The target is a death-on-curing family toxin from a type II toxin-antitoxin system of Sphingosinicellaceae: MAEAIALPPLQAILDLHRQSIERFGGSHGLRDSGAVEAALARAEQLLAYGGPDVGIHAVAAAVGYSLAKIRHPFVDGNNRVAWFTMFVILRLNGFYLDAREVDATAVVLGVADGSVDEISLVTFLQANSWRVRA

The starting binder is a 113-residue nanobody: DVQLQASGGGSVQAGGSLRLSCVASQNILDFDAMGWYRQVPGSQRERVALIAGEITKYAGSVEGRFTISRDNAKNSIYLQMNNLKPEDSAVYYCRAQKLFIYWGQGTQVTVSS

A model of the two together, with the target as the first chain:
């Protein structure tokens, strides 16, 4: 019996953003809720049409890359929300993402400025996560 | 908010043992990971031991000598440190992670030759 990959609902990502702004500062604000929906839809398209080798790290990277590089749905904090959303996707699917804070910051800044492509992001997530049991 | 209180540091001769404790203000089952880090002045904090779900991880320099454990009833994690060496001298910090990372206050460990 295959286990379905779980994705966070839209509201969870909006809550991640709110919490991130409250903790780390920046301006509240959502420019485009459709952009968040589109990021989630990209993950769903990967699951539906990406073939048997699509794994959770690719799904998480697709959403994080979309938020940080492609869509920028929030006024502020898109990079942090991209990181936390990838963390939550991996956690929901039984993986713990752990990287040094400097490495996490560097990879998401690299995604945002174009120096880290989506495949490199997948590799980073694979190298910095492992399967856990609660 | 999450509060972590680390204790159990002190001075000990090389070869000795210490046990560090970290008490969390909330149920430690709610964290995705908890662990111990250490820092010498002028250096970055270094990961010593981590517990996440059923998995434990250790820095190579402490493997076989240190053991991380948890007691869910006391909302605590521990670091048993055996066969201590002078290079283990540092401030030891408890760390917990849920969405965010939380740090405890440090506890000083000093190992004399």
């Amino acid at each position: 019996m295959a286990e379905a990959i779980a994705l966070p609902p839209l509201q969870a990502i909006l809550d991640l953003h709110r919490q991130s702004i409250e903790r780390f500062g920046g301006s509240h604000g959502l420019r485009d809720s459709g952009a968040v929906e589109a990021a989630l839809a990209r993950a769903e398209q990967l699951l539906a049409y990406g073939g048997p080798d699509v794994g959770i790290h690719a799904v998480a990277a697709a959403v994080g890359y979309s938020l940080a590089k492609i869509r920028h749905p929030f006024v502020d904090g898109n990079n942090r929300v991209a990181w936390f959303t990838m963390f939550v996707i991996l956690r929901l699917n039984g993986f713990y993402l752990d990287a040094r804070e400097v490495d996490a910051t560097a990879v998401v800044l690299g995604v945002a400025d174009g120096s880290v492509d989506e495949i490199s992001l997948v590799t980073f997530l694979q190298a910095n996560s492992w399967r856990v049991r609660a | 908010d999450v509060q972590l209180q680390a204790s159990g540091g002190g001075s000990v001769q090389a070869g000795g043992s210490l046990r560090l404790s970290c008490v969390a203000s909330q149920n430690i089952l709610d964290f995705d990971a908890m662990g111990w880090y250490r820092q010498v002045p002028g250096s970055q904090r270094e990961r010593v031991a981590l517990i996440a779900g059923e998995i434990t991880k250790y820095a190579g320099s402490v493997e076989g000598r240190f053991t991380i454990s948890r007691d869910n009833a006391k909302n605590s994690i521990y670091l048993q440190m055996n066969n201590l060496k002078p290079e283990d001298s540092a401030v030891y910090y408890c760390r917990a992670q849920k969405l965010f990372i939380y740090w405890g206050q440090g506890t000083q460990v000093t190992v004399s030759s």

The site has a helical part, where the target's Leu16, Phe24, Phe84 and Phe87 offer nonpolar surface alongside Arg23 and Arg91. The rest is mostly strands, carrying Tyr96 and Trp130, and loops, carrying Asp98, Val132 and Arg133. Residues are numbered sequentially along each chain, not by an antibody scheme.

All structures and binding changes here are computed predictions, not laboratory observations. Each trial makes one swap in the parent, the best design so far.

## Trial 1: Ala52→Thr

Q: Ala52, in the binder's CDR2, rests against the target's Tyr96. What happens with the larger, branched threonine?

A: The swap is predicted to be tolerated, with no clear change, so the parent stays. Thr52 keeps the contact and also reaches the target's Val132, which apparently adds little.

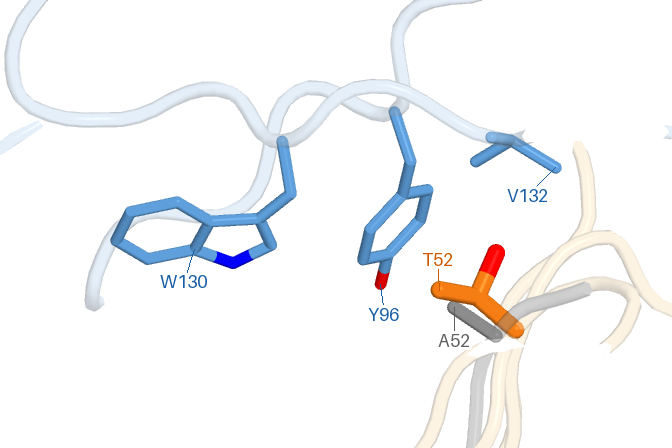
Ala52→Thr, with the old side chain in gray, the new one in orange and the target's Tyr96, Trp130 and Val132 in blue. Dashes in these pictures mark polar contacts in a single prediction; only those that persist from model to model count as bonds in the text.

## Trial 2: Arg95→Asn

Q: Arg95 in CDR3 forms a salt bridge with the target's Asp98. How does asparagine fare there?

A: It scores far below the parent, and the model cannot place the binder reliably. Asparagine is short and neutral, so losing the charge pair is the likely cause.

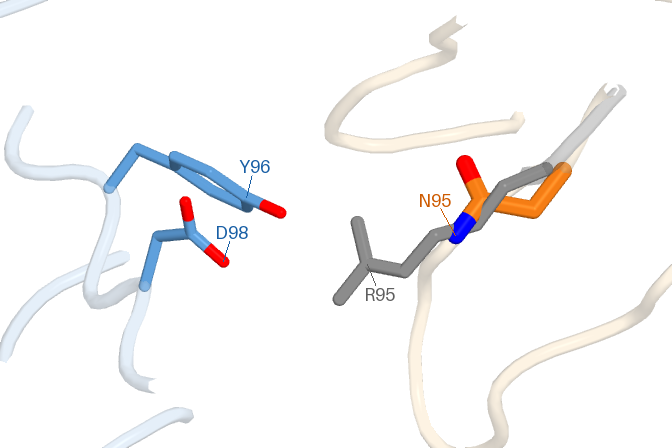
Arg95→Asn laid onto the parent's pose, beside the target's Tyr96 and Asp98.

## Trial 3: Phe100→Arg

Q: Phe100 in CDR3 nestles among the target's Gln19, Arg23, Phe24 and Phe84. What does arginine do in its place?

A: This is predicted to be severely damaging, and no dependable complex emerges. A positive charge probably sits badly between aromatic rings and the target's own Arg23.

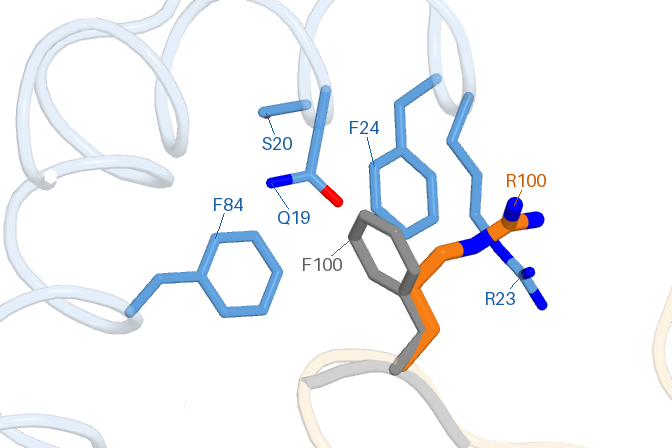
Phe100→Arg laid onto the parent's pose, with the target's Gln19, Ser20, Arg23, Phe24 and Phe84.

## Trial 4: Ile55→Val

Q: Ile55 in CDR2 touches the target's Val132. What comes of valine, one carbon smaller?

A: The variant scores above the parent, and Val55 is carried forward. It touches the target's Trp130 as well as Val132, perhaps because a shorter side chain lets the loop settle closer.

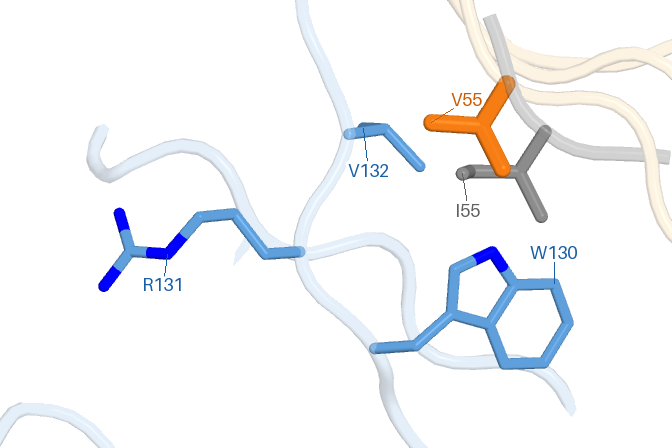
Ile55→Val next to the target's Trp130, Arg131 and Val132.

## Trial 5: Phe100→Leu

Q: The ring of the binder's Phe100 meets the target's Phe24 and Phe84, along with Gln19 and Arg23. How does leucine, also nonpolar, compare?

A: Leucine scores far below the parent, leaving the binding mode uncertain. Being hydrophobic seems insufficient here, and a broad, flat ring may be what fits.

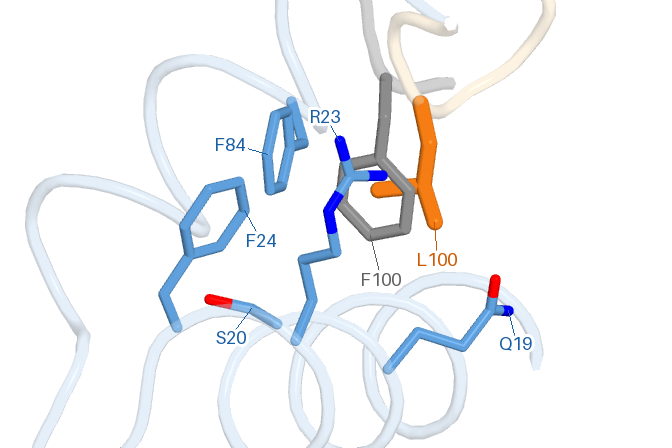
Phe100→Leu among the target's Gln19, Ser20, Arg23, Phe24 and Phe84.

## Trial 6: Ala52→Met

Q: The binder's Ala52 offers the target's Tyr96 only a methyl group. What about a long, flexible methionine?

A: It scores about level with the parent and is not kept. Met52 spans the target's Tyr96, Trp130 and Val132, while the binder's Asp32 loses touch with the target's Phe87. The gain and loss may cancel.

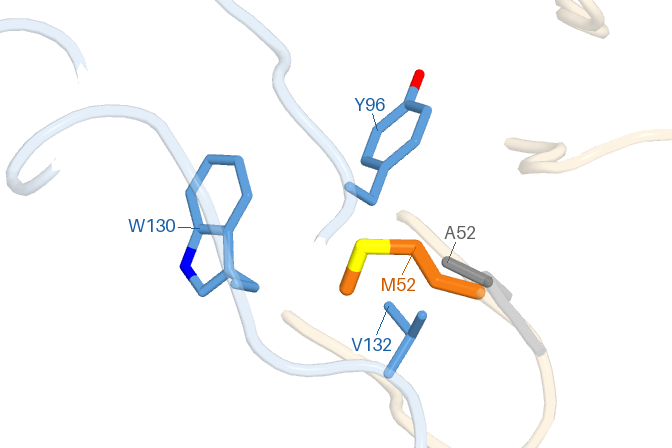
Ala52→Met with the target's Tyr96, Trp130 and Val132.

## Trial 7: Gln97→Met

Q: Gln97 in CDR3 lies against the target's Phe87 and Tyr96 and hydrogen-bonds to the latter. What follows a swap to methionine?

A: The change is predicted to be strongly damaging, with no trustworthy structure to inspect. Methionine has similar reach but no amide, which suggests that the hydrogen bond matters.

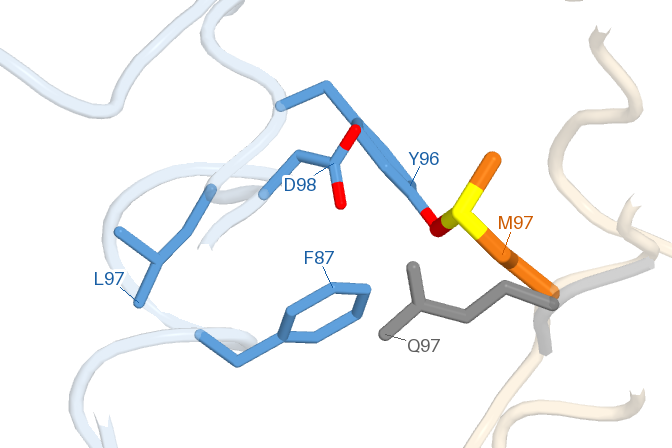
Gln97→Met beside the target's Phe87, Tyr96, Leu97 and Asp98.

## Trial 8: Gln97→Asp

Q: What if the binder's Gln97, with its contacts to the target's Phe87 and Tyr96, becomes another polar residue, aspartate?

A: This variant falls far below the parent, and its placement is unresolved. Aspartate is shorter and cannot donate a side-chain hydrogen bond. Its charge may also be unwelcome near the target's Asp98.

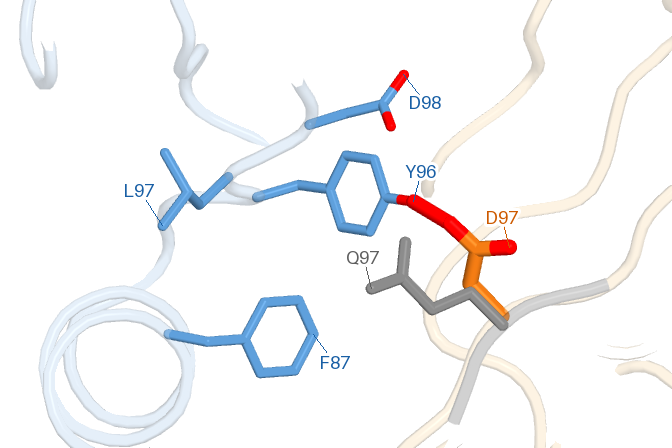
Gln97→Asp with the target's Phe87, Tyr96, Leu97 and Asp98.

## Trial 9: Ala52→Pro

Q: Proline restricts the backbone. How does CDR2 respond when it replaces Ala52, against the target's Tyr96?

A: Proline is predicted to be tolerated, leaving the parent in place. Pro52 touches the target's Tyr96, Trp130 and Val132. As with threonine and methionine, extra contact from this position brings no clear benefit.

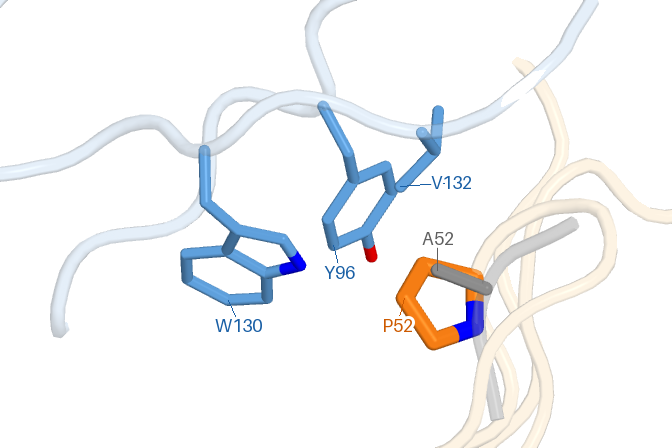
Ala52→Pro near the target's Tyr96, Trp130 and Val132.

## Trial 10: Phe100→His

Q: Histidine is aromatic too. What happens when it takes the place of the binder's Phe100 among the target's Gln19, Arg23, Phe24 and Phe84?

A: It scores far below the parent, and the model finds no convincing arrangement. Its ring is probably too small and polar to substitute for a phenyl group.

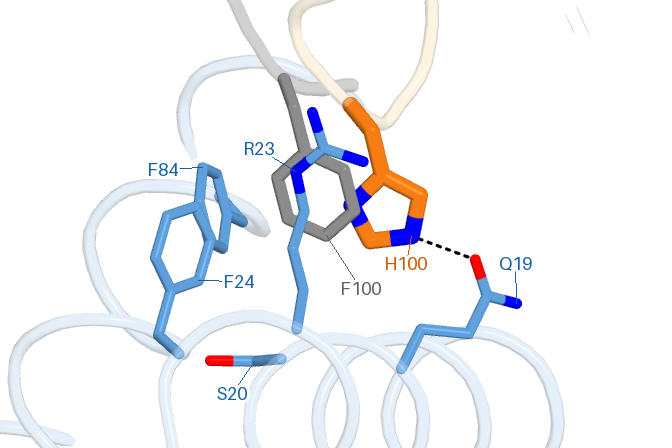
Phe100→His with the target's Gln19, Ser20, Arg23, Phe24 and Phe84.

## Trial 11: Gln97→Leu

Q: The binder's Gln97 touches two aromatic target residues, Phe87 and its hydrogen-bond partner Tyr96. How does leucine do in that company?

A: The swap is predicted to be highly damaging, and its contacts cannot be read reliably. Methionine, aspartate and leucine all lack glutamine's amide, the simplest explanation for their shared result.

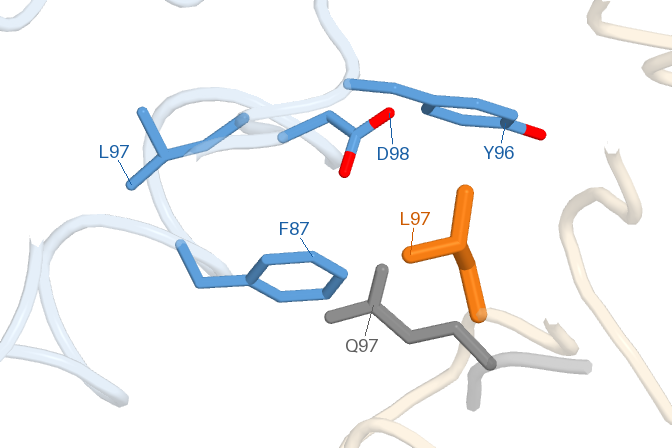
Gln97→Leu next to the target's Phe87, Tyr96, Leu97 and Asp98.

## Trial 12: Arg95→Asn with Val55

Q: In the current parent, Arg95 hydrogen-bonds to the target's Tyr96 besides pairing with Asp98. What does asparagine do in this background?

A: Once more it scores far below the parent, without a settled binding mode. Val55 does not appear to make up for losing arginine's reach and charge.

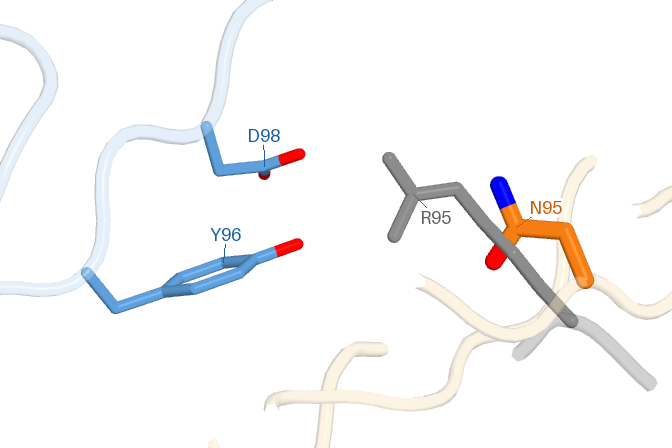
Arg95→Asn beside the target's Tyr96 and Asp98.

## Trial 13: Phe100→Ser

Q: The binder's Phe100 fills the space by the target's Gln19, Arg23, Phe24 and Phe84. What is the effect of a small serine?

A: Serine is predicted to be very damaging, and the complex is poorly defined. It presumably leaves most of that space empty.

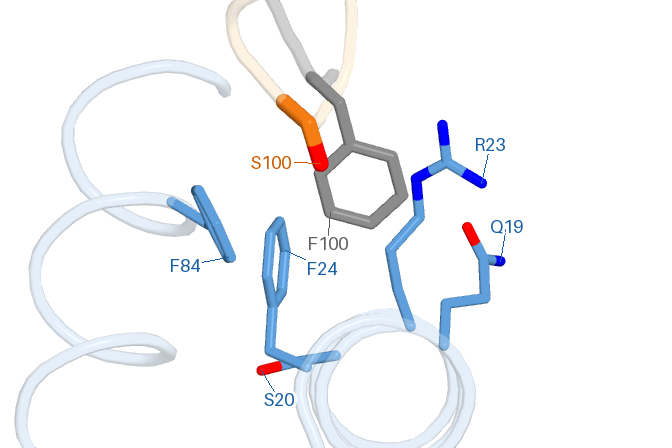
Phe100→Ser among the target's Gln19, Ser20, Arg23, Phe24 and Phe84.

## Trial 14: Tyr102→Asp

Q: Tyr102 in CDR3 only grazes the target's Arg23. What changes with aspartate?

A: The swap is predicted to be advantageous, and Asp102 joins Val55 in the parent. It forms a salt bridge with Arg23, and trading a marginal contact for a charge pair probably explains the gain. Elsewhere, the binder's Phe100 picks up the target's Ser20, while the binder's Asp32 loses contact with the target's Phe87.

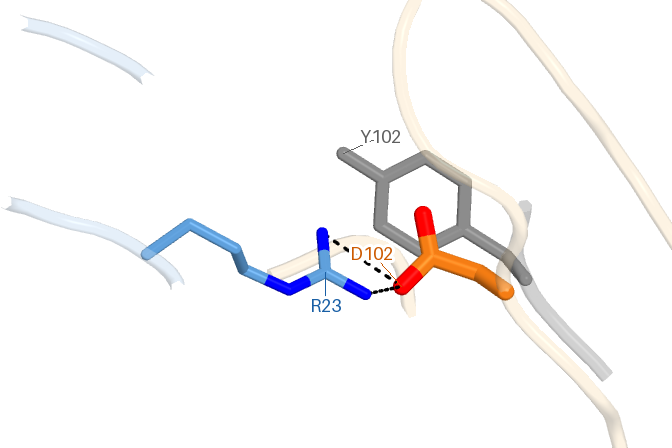
Tyr102→Asp with the target's Arg23.

## Trial 15: Ile101→Lys

Q: Ile101 in CDR3 hydrogen-bonds through its backbone to the target's Arg23. What happens if its side chain becomes lysine?

A: The variant scores far below the parent and cannot be positioned with confidence. The contact does not explain this, since lysine has the same backbone. Isoleucine may help shape the loop, or the added charge may be a poor fit.

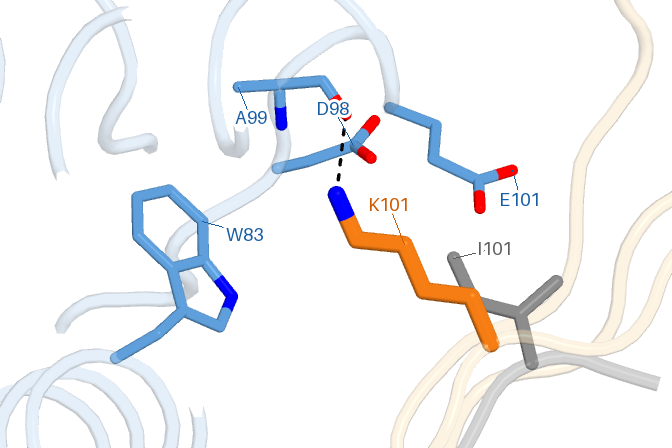
Ile101→Lys near the target's Trp83, Asp98, Ala99 and Glu101.

## Trial 16: Gly53→Asp

Q: Gly53 in CDR2 has no consistent contact with the target. What does an aspartate side chain do there?

A: It scores above the parent and is kept. Asp53 forms salt bridges with the target's Arg91 and Arg133 and leans on Val132, so charge pairing from a previously idle position is the likely benefit. The binder's Asp32 and Leu99 also gain contact with the target's Phe87. The binder's Gln97 stops packing against the target's Tyr96 but retains the hydrogen bond.

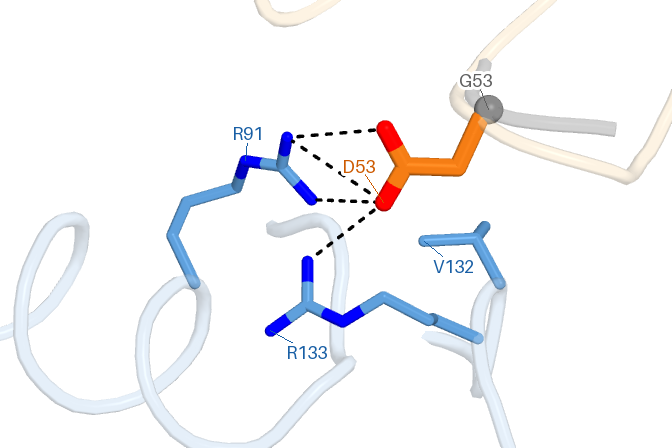
Gly53→Asp with the target's Arg91, Val132 and Arg133.

## What this target wants

The best design combines Ile55→Val, Tyr102→Asp and Gly53→Asp, and scores far above the start in the predictions: DVQLQASGGGSVQAGGSLRLSCVASQNILDFDAMGWYRQVPGSQRERVALIADEVTKYAGSVEGRFTISRDNAKNSIYLQMNNLKPEDSAVYYCRAQKLFIDWGQGTQVTVSS

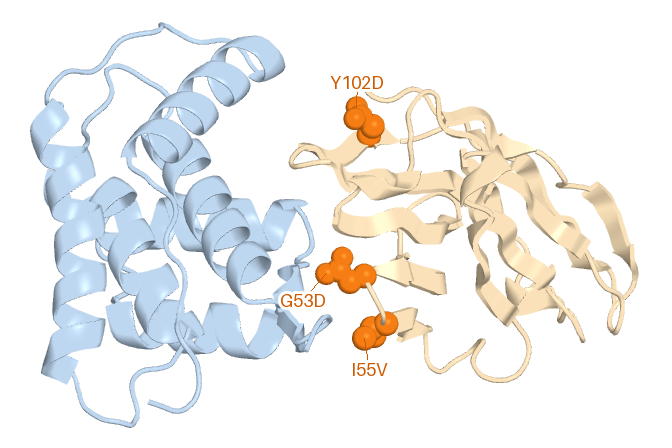
The whole final complex, with the target in pale blue, the binder in pale orange and the side chains that differ from the start as orange spheres.

The predictions favor keeping the core of CDR3 intact. That means Phe100 for a large nonpolar ring against the target's helices, Gln97 for an amide that bonds to the target's Tyr96, and Arg95 for a long, positive side chain facing the target's Asp98. Every replacement tried at these positions is predicted to be strongly damaging, as is lysine in place of the binder's Ile101.

Around that core, the predictions favor acidic residues within reach of the target's arginines: Asp102 facing Arg23, and Asp53 facing Arg91 and Arg133. Placement matters, since both occupy positions that previously made little or no contact, whereas aspartate at binder position 97 is one to avoid.

On the target's nonpolar patch of Tyr96, Trp130 and Val132, small side chains appear sufficient. Valine is favored over isoleucine at binder position 55, and position 52 accepts threonine, methionine or proline with no clear predicted gain over alanine.